# Substitutions in an antibody against an Edwardsiella protein

The target is a protein from Edwardsiella that contains a conserved phage C-terminal domain, and the sequence used may be only one domain of it. The binding site is mostly helical, mixing acidic side chains with nonpolar patches, and has loops at its edges.

Target sequence: MAEQVSILIDHLNQNIATLADKLGKPKPLGFRKGTSAAKQVAARLREGFTVEDCLLVMDYLSEMWGADPEMREYLCPTTIFRASKFDERVVKATNWANAGRPSRCGNSWNRGSASPFGASTGPHWNSPEGWESTL

Starting antibody variable domains: VH: QVQLVQSGAEVKKPGASVKVSCKASGYTFTDYLISWVRQAPGQGLEWMGWINPKNGSTNYAQKLQGRVTMTTDTSTSTAYMELRSLRSDDTAVYYCARGRPYYGSALDLWGRGTLVTVSS VL: DIQMTQSPSSVSASVGDRVTITCRASQGIGLYLAWYQQKPGKAPKLLIYAASSLQSGVPSRFSGSGSGTDFTLTISSLQPEDFATYYCQQYYSPYYTFGGGTKVEIK

The two are predicted to dock like this:
């Protein structure tokens, strides 16, 4: 459980860094693993949602909310993993992924361009060569 | 007992069709995707496609587009894979496997496989 | 289609050895990577999902790591029952693909 929650928080932080890069903004510090934010993630896993469900919802909302200047602030664990909304978000994220992970433009999906979230593009994540070549 | 039980081995001639069945038991059939995966003798695993039993939607491997049809019968909790215009290189063990409760997941339960032999 | 390249194609090892198998994707797949074990005449068995999450009932000597394009399955201390063929599989795309497999054999 604790290891799975850590992986999911790291994944969200990676999506936030990707969004910052896409917008030409400085990389934010990200969410910490031992906080109340991690409790929301753990609660969904205890309810029977999978690590895969959580990954898909984070990727889907990173694309959907990341494209909206007003919604970007809500890319945090407490909002993403809200119990009353999460089941519906899993369904929507799954459908989005099965459609090819389209990118968001304004209020519509762009079928001609795939979302960058969730892929960790480039030669190698965290390698010195990979990091230097993407800068 | 949670399991997927497949139909028996088949021998077919080139140009024929085969329809393999996969009966689910011990879980809610419509809550999981069913994938079909084949393995030629001495070779690796090849994903063929999946079907969502809840609504009948499918995705097929591009190599098999036009030759494969996947269906389900929810009243019997059974998935079917039909492969048409068989060739000798379609000789393989055909597995059904389910994905976890939501789409886009790993395959956590597998049938024992169905050998399909295509020979003149 | 996303191509999955496994290496090595085979490895010869003794009981107690640490075994490492790698898998490379032709494009980024994030954490959407599974590992399977297959013994002769048997169906594959899921070991690892989401790159590093251990499936229920799988011994803790199995571990997975990596993200993006480069992934590793590690068996920390090989047991007699671990001699098998191992496959990686991506499910980032709605069109799943498997690696070519790695056979782990007795030295």
């Amino acid at each position: 459980m604790a290891e799975q929650v850590s992986i999911l928080i790291d994944h969200l932080n990676q999506n936030i860094a990707t969004l910052a890069d896409k917008l030409g903004k400085p990389k934010p510090l990200g969410f910490r693993k031992g906080t109340s934010a991690a409790k929301q993630v753990a609660a969904r896993l205890r309810e029977g949602f999978t690590v895969e469900d959580c990954l898909l919802v984070m990727d889907y909302l990173s694309e959907m909310w990341g494209a909206d200047p007003e919604m970007r602030e809500y890319l945090c664990p407490t909002t993403i993993f809200r119990a009353s909304k999460f089941d519906e978000r899993v369904v929507k994220a799954t459908n989005w992924a099965n459609a090819g992970r389209p990118s968001r433009c304004g209020n519509s999906w762009n079928r001609g361009s795939a979302s960058p979230f969730g892929a960790s593009t480039g030669p190698h994540w965290n390698s010195p060569e990979g990091w230097e070549s993407t800068l | 007992q949670v399991q997927l039980v497949q139909s028996g081995a088949e021998v077919k001639k080139p140009g024929a069709s085969v329809k393999v069945s996969c009966k689910a038991s011990g879980y809610t059939f419509t809550d999981y995707l069913i994938s079909w995966v084949r393995q030629a003798p001495g070779q690796g695993l090849e994903w063929m496609g999946w079907i969502n039993p809840k609504n009948g939607s499918t995705n097929y491997a591009q190599k098999l587009q036009g030759r494969v049809t996947m269906t389900t019968d929810t009243s019997t909790s059974t998935a079917y894979m039909e492969l048409r215009s068989l060739r000798s290189d379609d000789t393989a063990v055909y597995y059904c496997a389910r994905g976890r409760p939501y789409y886009g997941s790993a395959l956590d339960l597998w049938g024992r496989g169905t050998l399909v032999t295509v020979s003149s | 289609d996303i191509q999955m390249t496994q290496s090595p194609s085979s490895v010869s090892a003794s009981v107690g050895d640490r075994v490492t198998i790698t898998c490379r994707a032709s494009q980024g797949i994030g954490l959407y990577l599974a590992w399977y074990q297959q013994k002769p005449g048997k169906a594959p068995k899921l070991l690892i999902y989401a790159a590093s999450s251990l499936q229920s009932g799988v011994p803790s000597r199995f571990s997975g790591s990596g993200s993006g394009t480069d992934f590793t399955l590690t068996i920390s201390s090989l047991q007699p029952e671990d001699f098998a063929t191992y496959y990686c599989q991506q499910y980032y795309s709605p069109y799943y693909t498997f690696g070519g497999g790695t056979k782990v054999e007795i030295k």

Numbering runs sequentially along each chain, without an antibody numbering scheme. Every statement about binding comes from predicted structures, and nothing was measured. Each design is made from, and compared with, the best one so far, called the working design.

## Heavy-chain Arg102 and light-chain Phe32

The first design has arginine in place of heavy-chain Tyr102 and phenylalanine in place of light-chain Tyr32. Tyr102 touches target Asp53 and Val90 and hydrogen-bonds to Asp87. Tyr32 lies against target Leu55, Leu56 and Arg101, hydrogen-bonding to Asp59 and the leucines' backbone.

This is a better predicted binder and becomes the working design. Arg102 forms a salt bridge with target Asp87, while Phe32 gives up the hydrogen bonds and rests against Glu52 and both leucines. Charge pairing and nonpolar packing could each contribute.

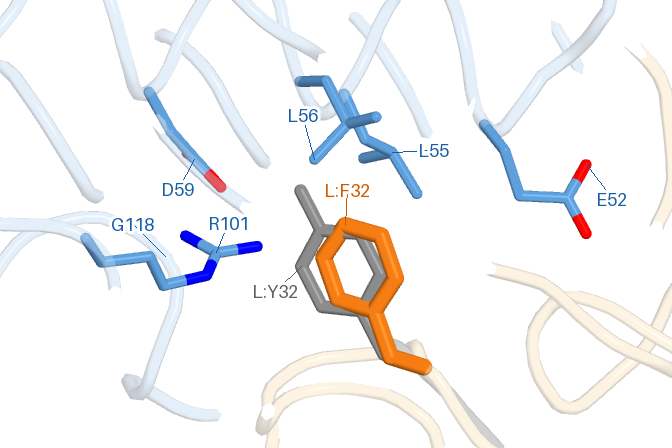
Phenylalanine (orange) in place of light-chain Tyr32 (gray), with target residues in blue, including Leu55, Leu56 and Asp59. Throughout, dashed lines are the polar contacts of just the one model drawn; some don't hold up in repeat predictions, and the text doesn't count them.

## Light-chain Pro31 and Asn32

Next come proline in place of light-chain Leu31, which touches target Leu55, and asparagine in place of the neighboring Phe32, which covers target Glu52, Leu55 and Leu56.

Predicted affinity decreases sharply, and the antibody can no longer be placed reliably. Proline restricts the loop and asparagine is small and polar, so the leucine patch probably loses its nonpolar cover.

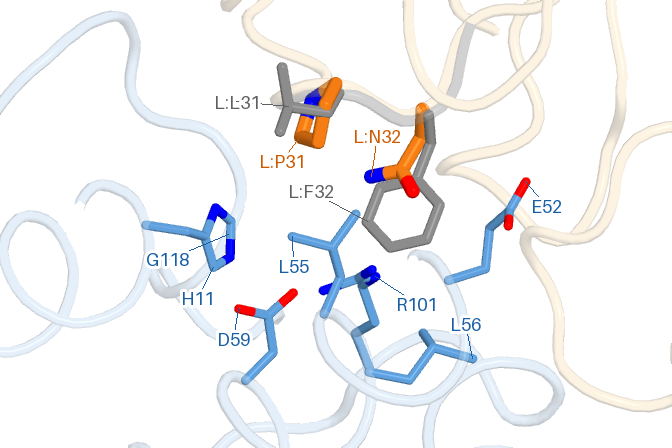
Proline and asparagine in place of light-chain Leu31 and Phe32, overlaid on the earlier pose near target Leu55 and Leu56.

## Heavy-chain Ile33 and light-chain Lys91

This design tries isoleucine in place of heavy-chain Leu33, which has no consistent contact, and lysine in place of light-chain Tyr91, which leans on target Glu52 and hydrogen-bonds to it.

The result is a predicted loss. Neither new residue engages the target steadily. Despite its complementary charge, the flexible lysine seems a poor substitute for a ring against Glu52.

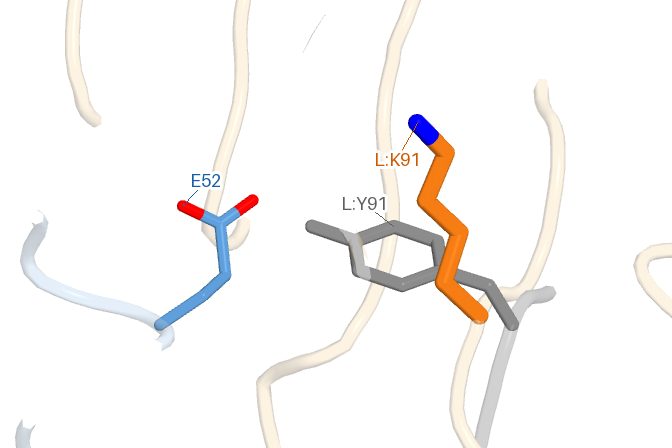
Lysine in place of light-chain Tyr91, with target Glu52.

## Light-chain Gln30 and Leu32

The light chain receives glutamine in place of Gly30 and leucine in place of Phe32. Gly30 makes backbone hydrogen bonds with target Gly118 and Ala119, and Phe32 covers the leucine patch.

The design is predicted to bind far more weakly, with no dependable binding orientation. A side chain at position 30 may obstruct the close backbone approach, and leucine lacks phenylalanine's broad face.

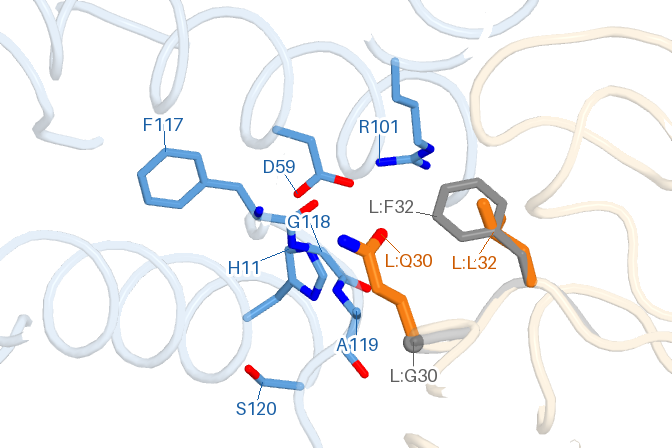
Glutamine and leucine in place of light-chain Gly30 and Phe32, overlaid on the earlier pose near target Asp59, Gly118 and Ala119.

## Light-chain Arg28 and Val92

Here the light chain has arginine in place of Gly28, which grazes target Ala119, and valine in place of Tyr92. The tyrosine lies along target Arg101 and Ala119, and its backbone hydrogen-bonds to Arg101.

A large predicted loss follows, and the complex's geometry becomes uncertain. Valine may be too short to cover Arg101, or the added arginine may crowd the target loop.

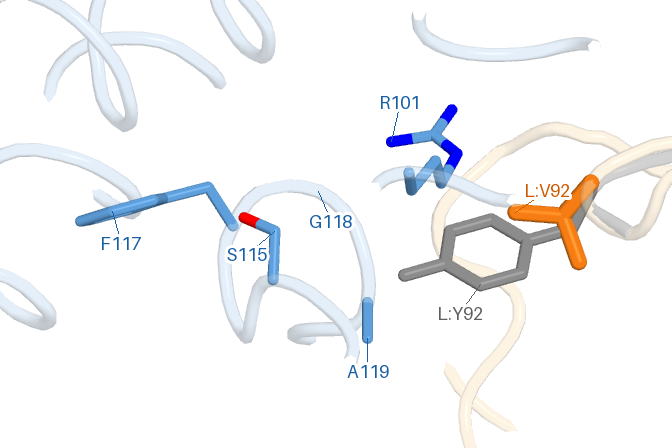
Valine in place of light-chain Tyr92, overlaid on the earlier pose near target Arg101 and Ala119.

## Heavy-chain Glu108 and light-chain Val94

The substitutions are glutamate in place of heavy-chain Asp108, which lacks a steady contact, and valine in place of light-chain Pro94, which meets target Asn98 and Gly100.

Predicted affinity increases, and both are carried forward. Glu108 stays disengaged and Val94 retains the Asn98 contact. Heavy-chain Tyr103 now reaches Asn98, while heavy-chain Trp50 leaves it. Removing proline may let the loop settle, but the contacts offer no clear explanation.

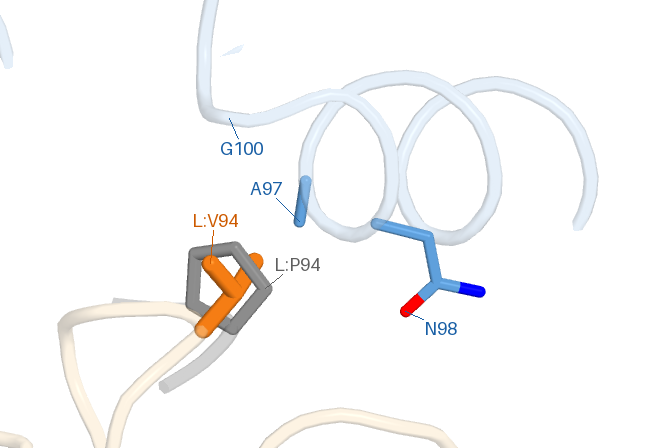
Valine in place of light-chain Pro94, beside target Ala97, Asn98 and Gly100.

## Heavy-chain Pro104 and light-chain Thr96

This design carries proline in place of heavy-chain Gly104, which brushes target Glu52, and threonine in place of light-chain Tyr96, which has no regular target contact.

It is a much poorer predicted binder, without a trustworthy placement. Little direct contact is at stake, so the cause may be internal: proline could distort the loop, or Tyr96 could be supporting its neighbors.

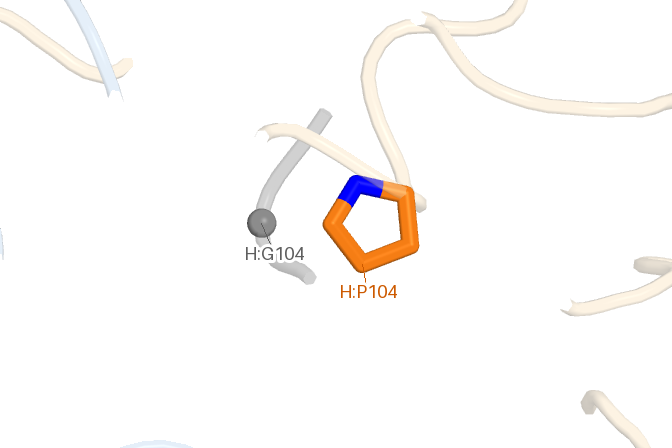
Proline in place of heavy-chain Gly104, overlaid on the earlier pose, with no target residue near enough to draw.

## Heavy-chain His32 and Gly101

The heavy chain takes histidine in place of Tyr32 and glycine in place of Pro101. Neither original residue touches the target consistently.

The pair gives a predicted gain and joins the working design. His32 remains out of contact and Gly101 just reaches target Thr50. Heavy-chain Trp50 returns to target Asn98, while heavy-chain Arg102 leaves target Val90. A freer loop might help, though these small changes leave the reason open.

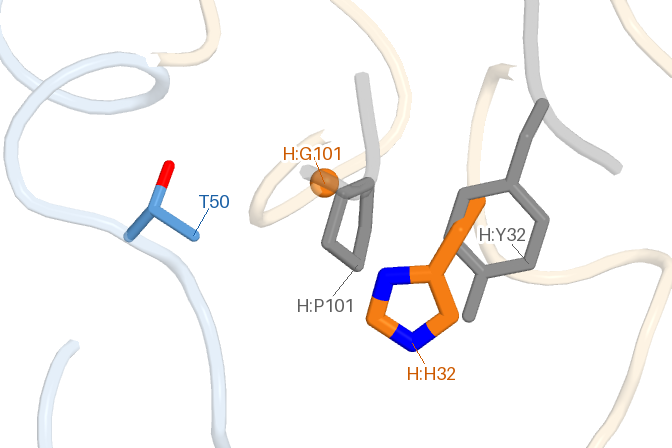
Glycine and histidine in place of heavy-chain Pro101 and Tyr32, with target Thr50.

## Light-chain Ala30 and Trp91

Now the light chain has alanine in place of Gly30, the backbone partner of target Gly118 and Ala119, and tryptophan in place of Tyr91, which hydrogen-bonds to target Glu52.

Predicted affinity decreases steeply. The antibody moves, and Ala30 loses the backbone bonds, only skimming target His11. Trp91 touches Glu52 without a hydrogen bond, and heavy-chain Arg100 replaces light-chain Phe32 against that glutamate. Even a methyl group may be too much at position 30, although tryptophan could share responsibility.

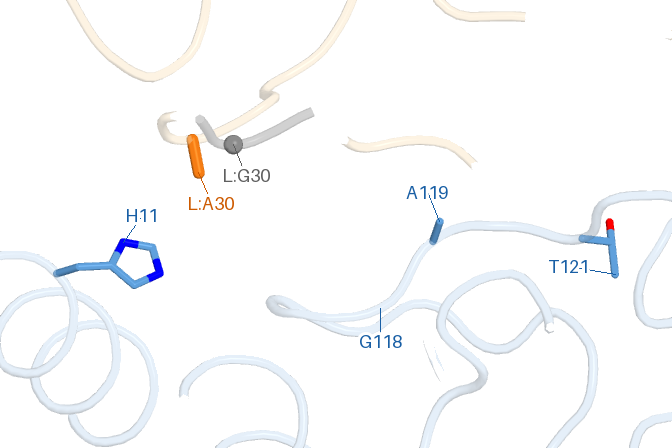
Alanine in place of light-chain Gly30, near target His11, Gly118 and Ala119.

## Light-chain Trp91 and Trp92

This design puts tryptophan in place of both light-chain Tyr91, at target Glu52, and Tyr92, which spans target Arg101, Gly118 and Ala119.

It is predicted to bind more weakly. Both rings keep their packing partners, but the hydrogen bonds to Glu52 and Arg101 disappear, suggesting that extra bulk disturbs the fit. The milder loss than with Ala30 and Trp91 hints that Gly30 matters.

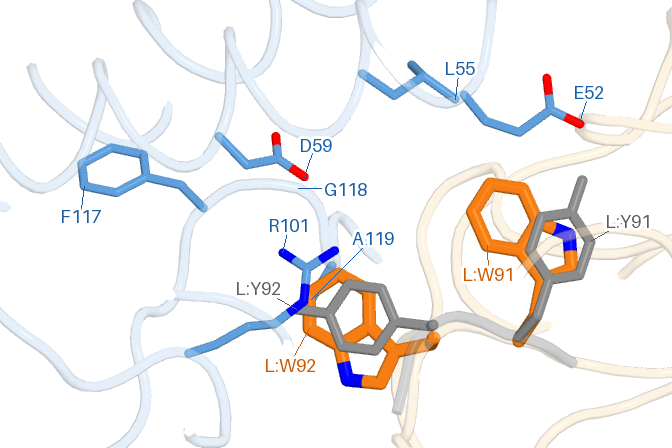
Tryptophan in place of light-chain Tyr91 and Tyr92, with target Glu52, Arg101, Gly118 and Ala119.

## Heavy-chain Tyr54 and light-chain His91

The next pair is tyrosine in place of heavy-chain Lys54, which makes no lasting contact, and histidine in place of light-chain Tyr91, the hydrogen-bond partner of target Glu52.

The design is predicted to bind more tightly, and both substitutions stay. Tyr54 is also disengaged, while His91 rests against Glu52 without the hydrogen bond. As the antibody repositions, light-chain Phe32 leaves Glu52, heavy-chain Arg100 meets it, and the heavy-chain Ala106 backbone hydrogen-bonds to it. Light-chain Tyr49 gains contact with target Val51. The smaller ring may permit this arrangement, but its effect is not isolated.

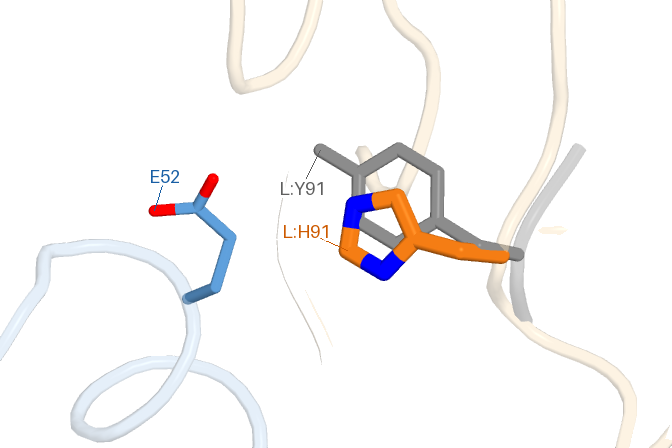
Histidine in place of light-chain Tyr91, with target Glu52.

## Heavy-chain Arg103 and Phe104

The heavy chain gets arginine in place of Tyr103, which lies across target Val90 and Thr94, and phenylalanine in place of Gly104, which skims target Glu52.

This is a poorer predicted binder. Arg103 keeps the packing and adds a salt bridge to target Asp53, and Phe104 reaches Thr94 and Ala97. The antibody also shifts, so these contacts may come at the expense of overall fit.

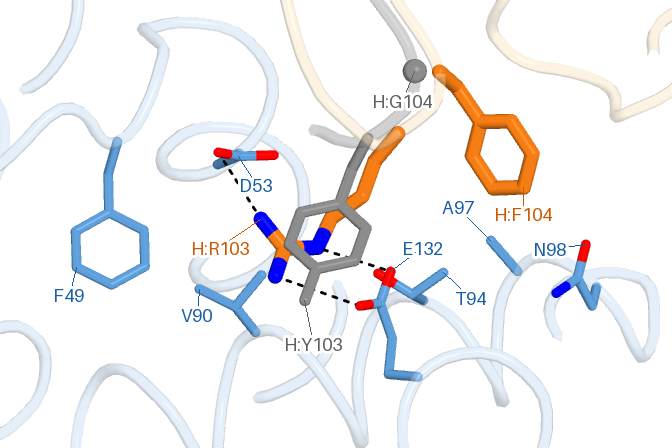
Arginine and phenylalanine in place of heavy-chain Tyr103 and Gly104, near target Asp53, Val90, Thr94 and Ala97.

## Heavy-chain Arg103 and light-chain Glu95

Arginine in place of heavy-chain Tyr103, at target Val90 and Thr94, is now paired with glutamate in place of light-chain Tyr95, which has no stable contact.

Predicted affinity decreases. Arg103 keeps those partners without forming a salt bridge, and Glu95 remains unengaged. The antibody moves, and heavy-chain Ala106 loses its bond to target Glu52. Arginine is common to this loss and the previous one, so it may suit the position poorly.

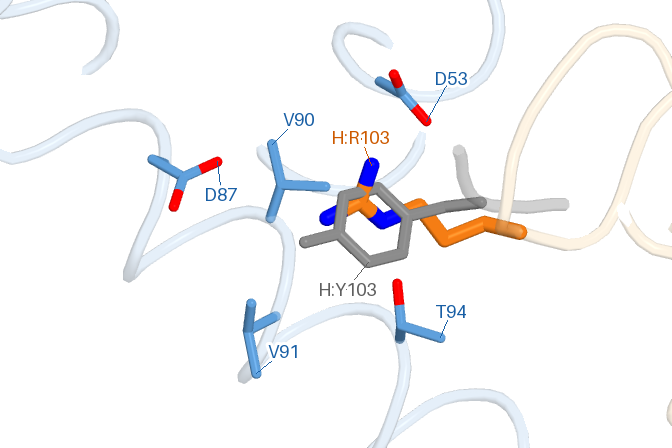
Arginine in place of heavy-chain Tyr103, near target Asp53, Val90 and Thr94.

## Heavy-chain Ser103 and light-chain Phe95

This design has serine in place of heavy-chain Tyr103, which covers target Val90 and Thr94, and phenylalanine in place of the unengaged light-chain Tyr95.

Predicted affinity is about the same, so the working design stands. Ser103 loses target Val90, keeps Thr94 and hydrogen-bonds to Asp53. Phe95 touches target Pro123, and heavy-chain Arg102 regains its salt bridge with target Asp87. These additions may offset the missing ring.

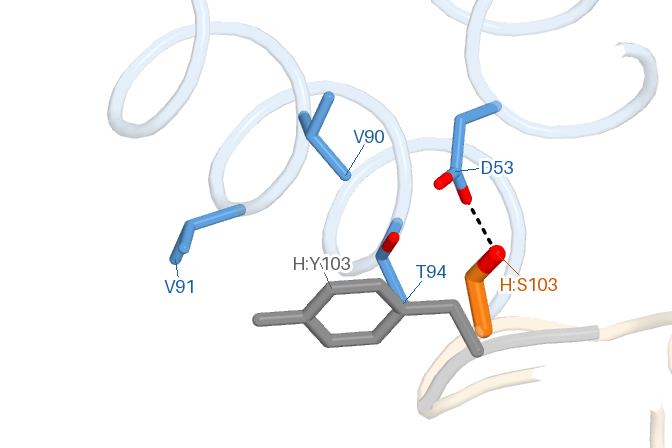
Serine in place of heavy-chain Tyr103, near target Asp53, Val90 and Thr94.

## What the predictions favor

The best design carries heavy-chain His32, Tyr54, Gly101, Arg102 and Glu108, with light-chain Phe32, His91 and Val94. It is a far better predicted binder than the start, with a confidently modelled interface.

Final sequence: VH: QVQLVQSGAEVKKPGASVKVSCKASGYTFTDHLISWVRQAPGQGLEWMGWINPYNGSTNYAQKLQGRVTMTTDTSTSTAYMELRSLRSDDTAVYYCARGRGRYGSALELWGRGTLVTVSS VL: DIQMTQSPSSVSASVGDRVTITCRASQGIGLFLAWYQQKPGKAPKLLIYAASSLQSGVPSRFSGSGSGTDFTLTISSLQPEDFATYYCQQHYSVYYTFGGGTKVEIK

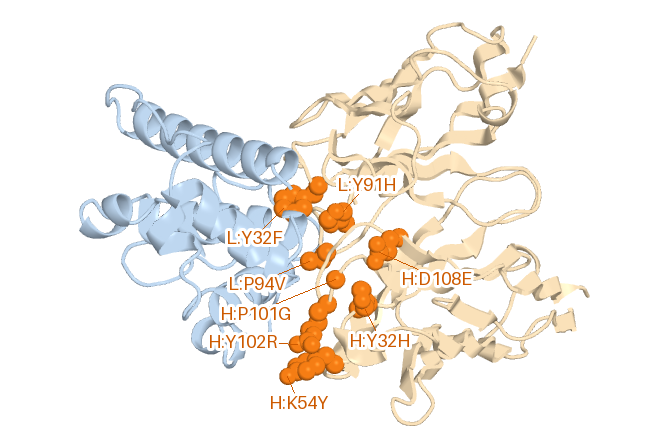
The final complex, with the target pale blue, the antibody pale orange and substituted side chains as orange spheres.

Target Glu52 anchors the modelled interface. It forms a salt bridge with heavy-chain Arg100, hydrogen-bonds to the heavy-chain Ala106 backbone, and touches heavy-chain Ser105 and light-chain His91. The predictions favor a compact ring at light-chain 91 over lysine or tryptophan.

Around this center, they favor nonpolar or aromatic cover: light-chain Leu31 and Phe32 at the target's Leu55 and Leu56 patch, Tyr49 at target Val51, Tyr92 at target Arg101, and Val94 at target Asn98. Heavy-chain Tyr103 suits target Val90 and Thr94, although serine is tolerated alongside light-chain Phe95.

Because substitutions came in pairs, individual preferences remain inferences. The predictions argue against replacing light-chain Gly30 or heavy-chain Gly104, removing the rings at light-chain 32 and 92, enlarging light-chain 92 to tryptophan, or placing arginine at heavy-chain 103. On this acidic surface, they favor added positive charge only where the surrounding fit is preserved.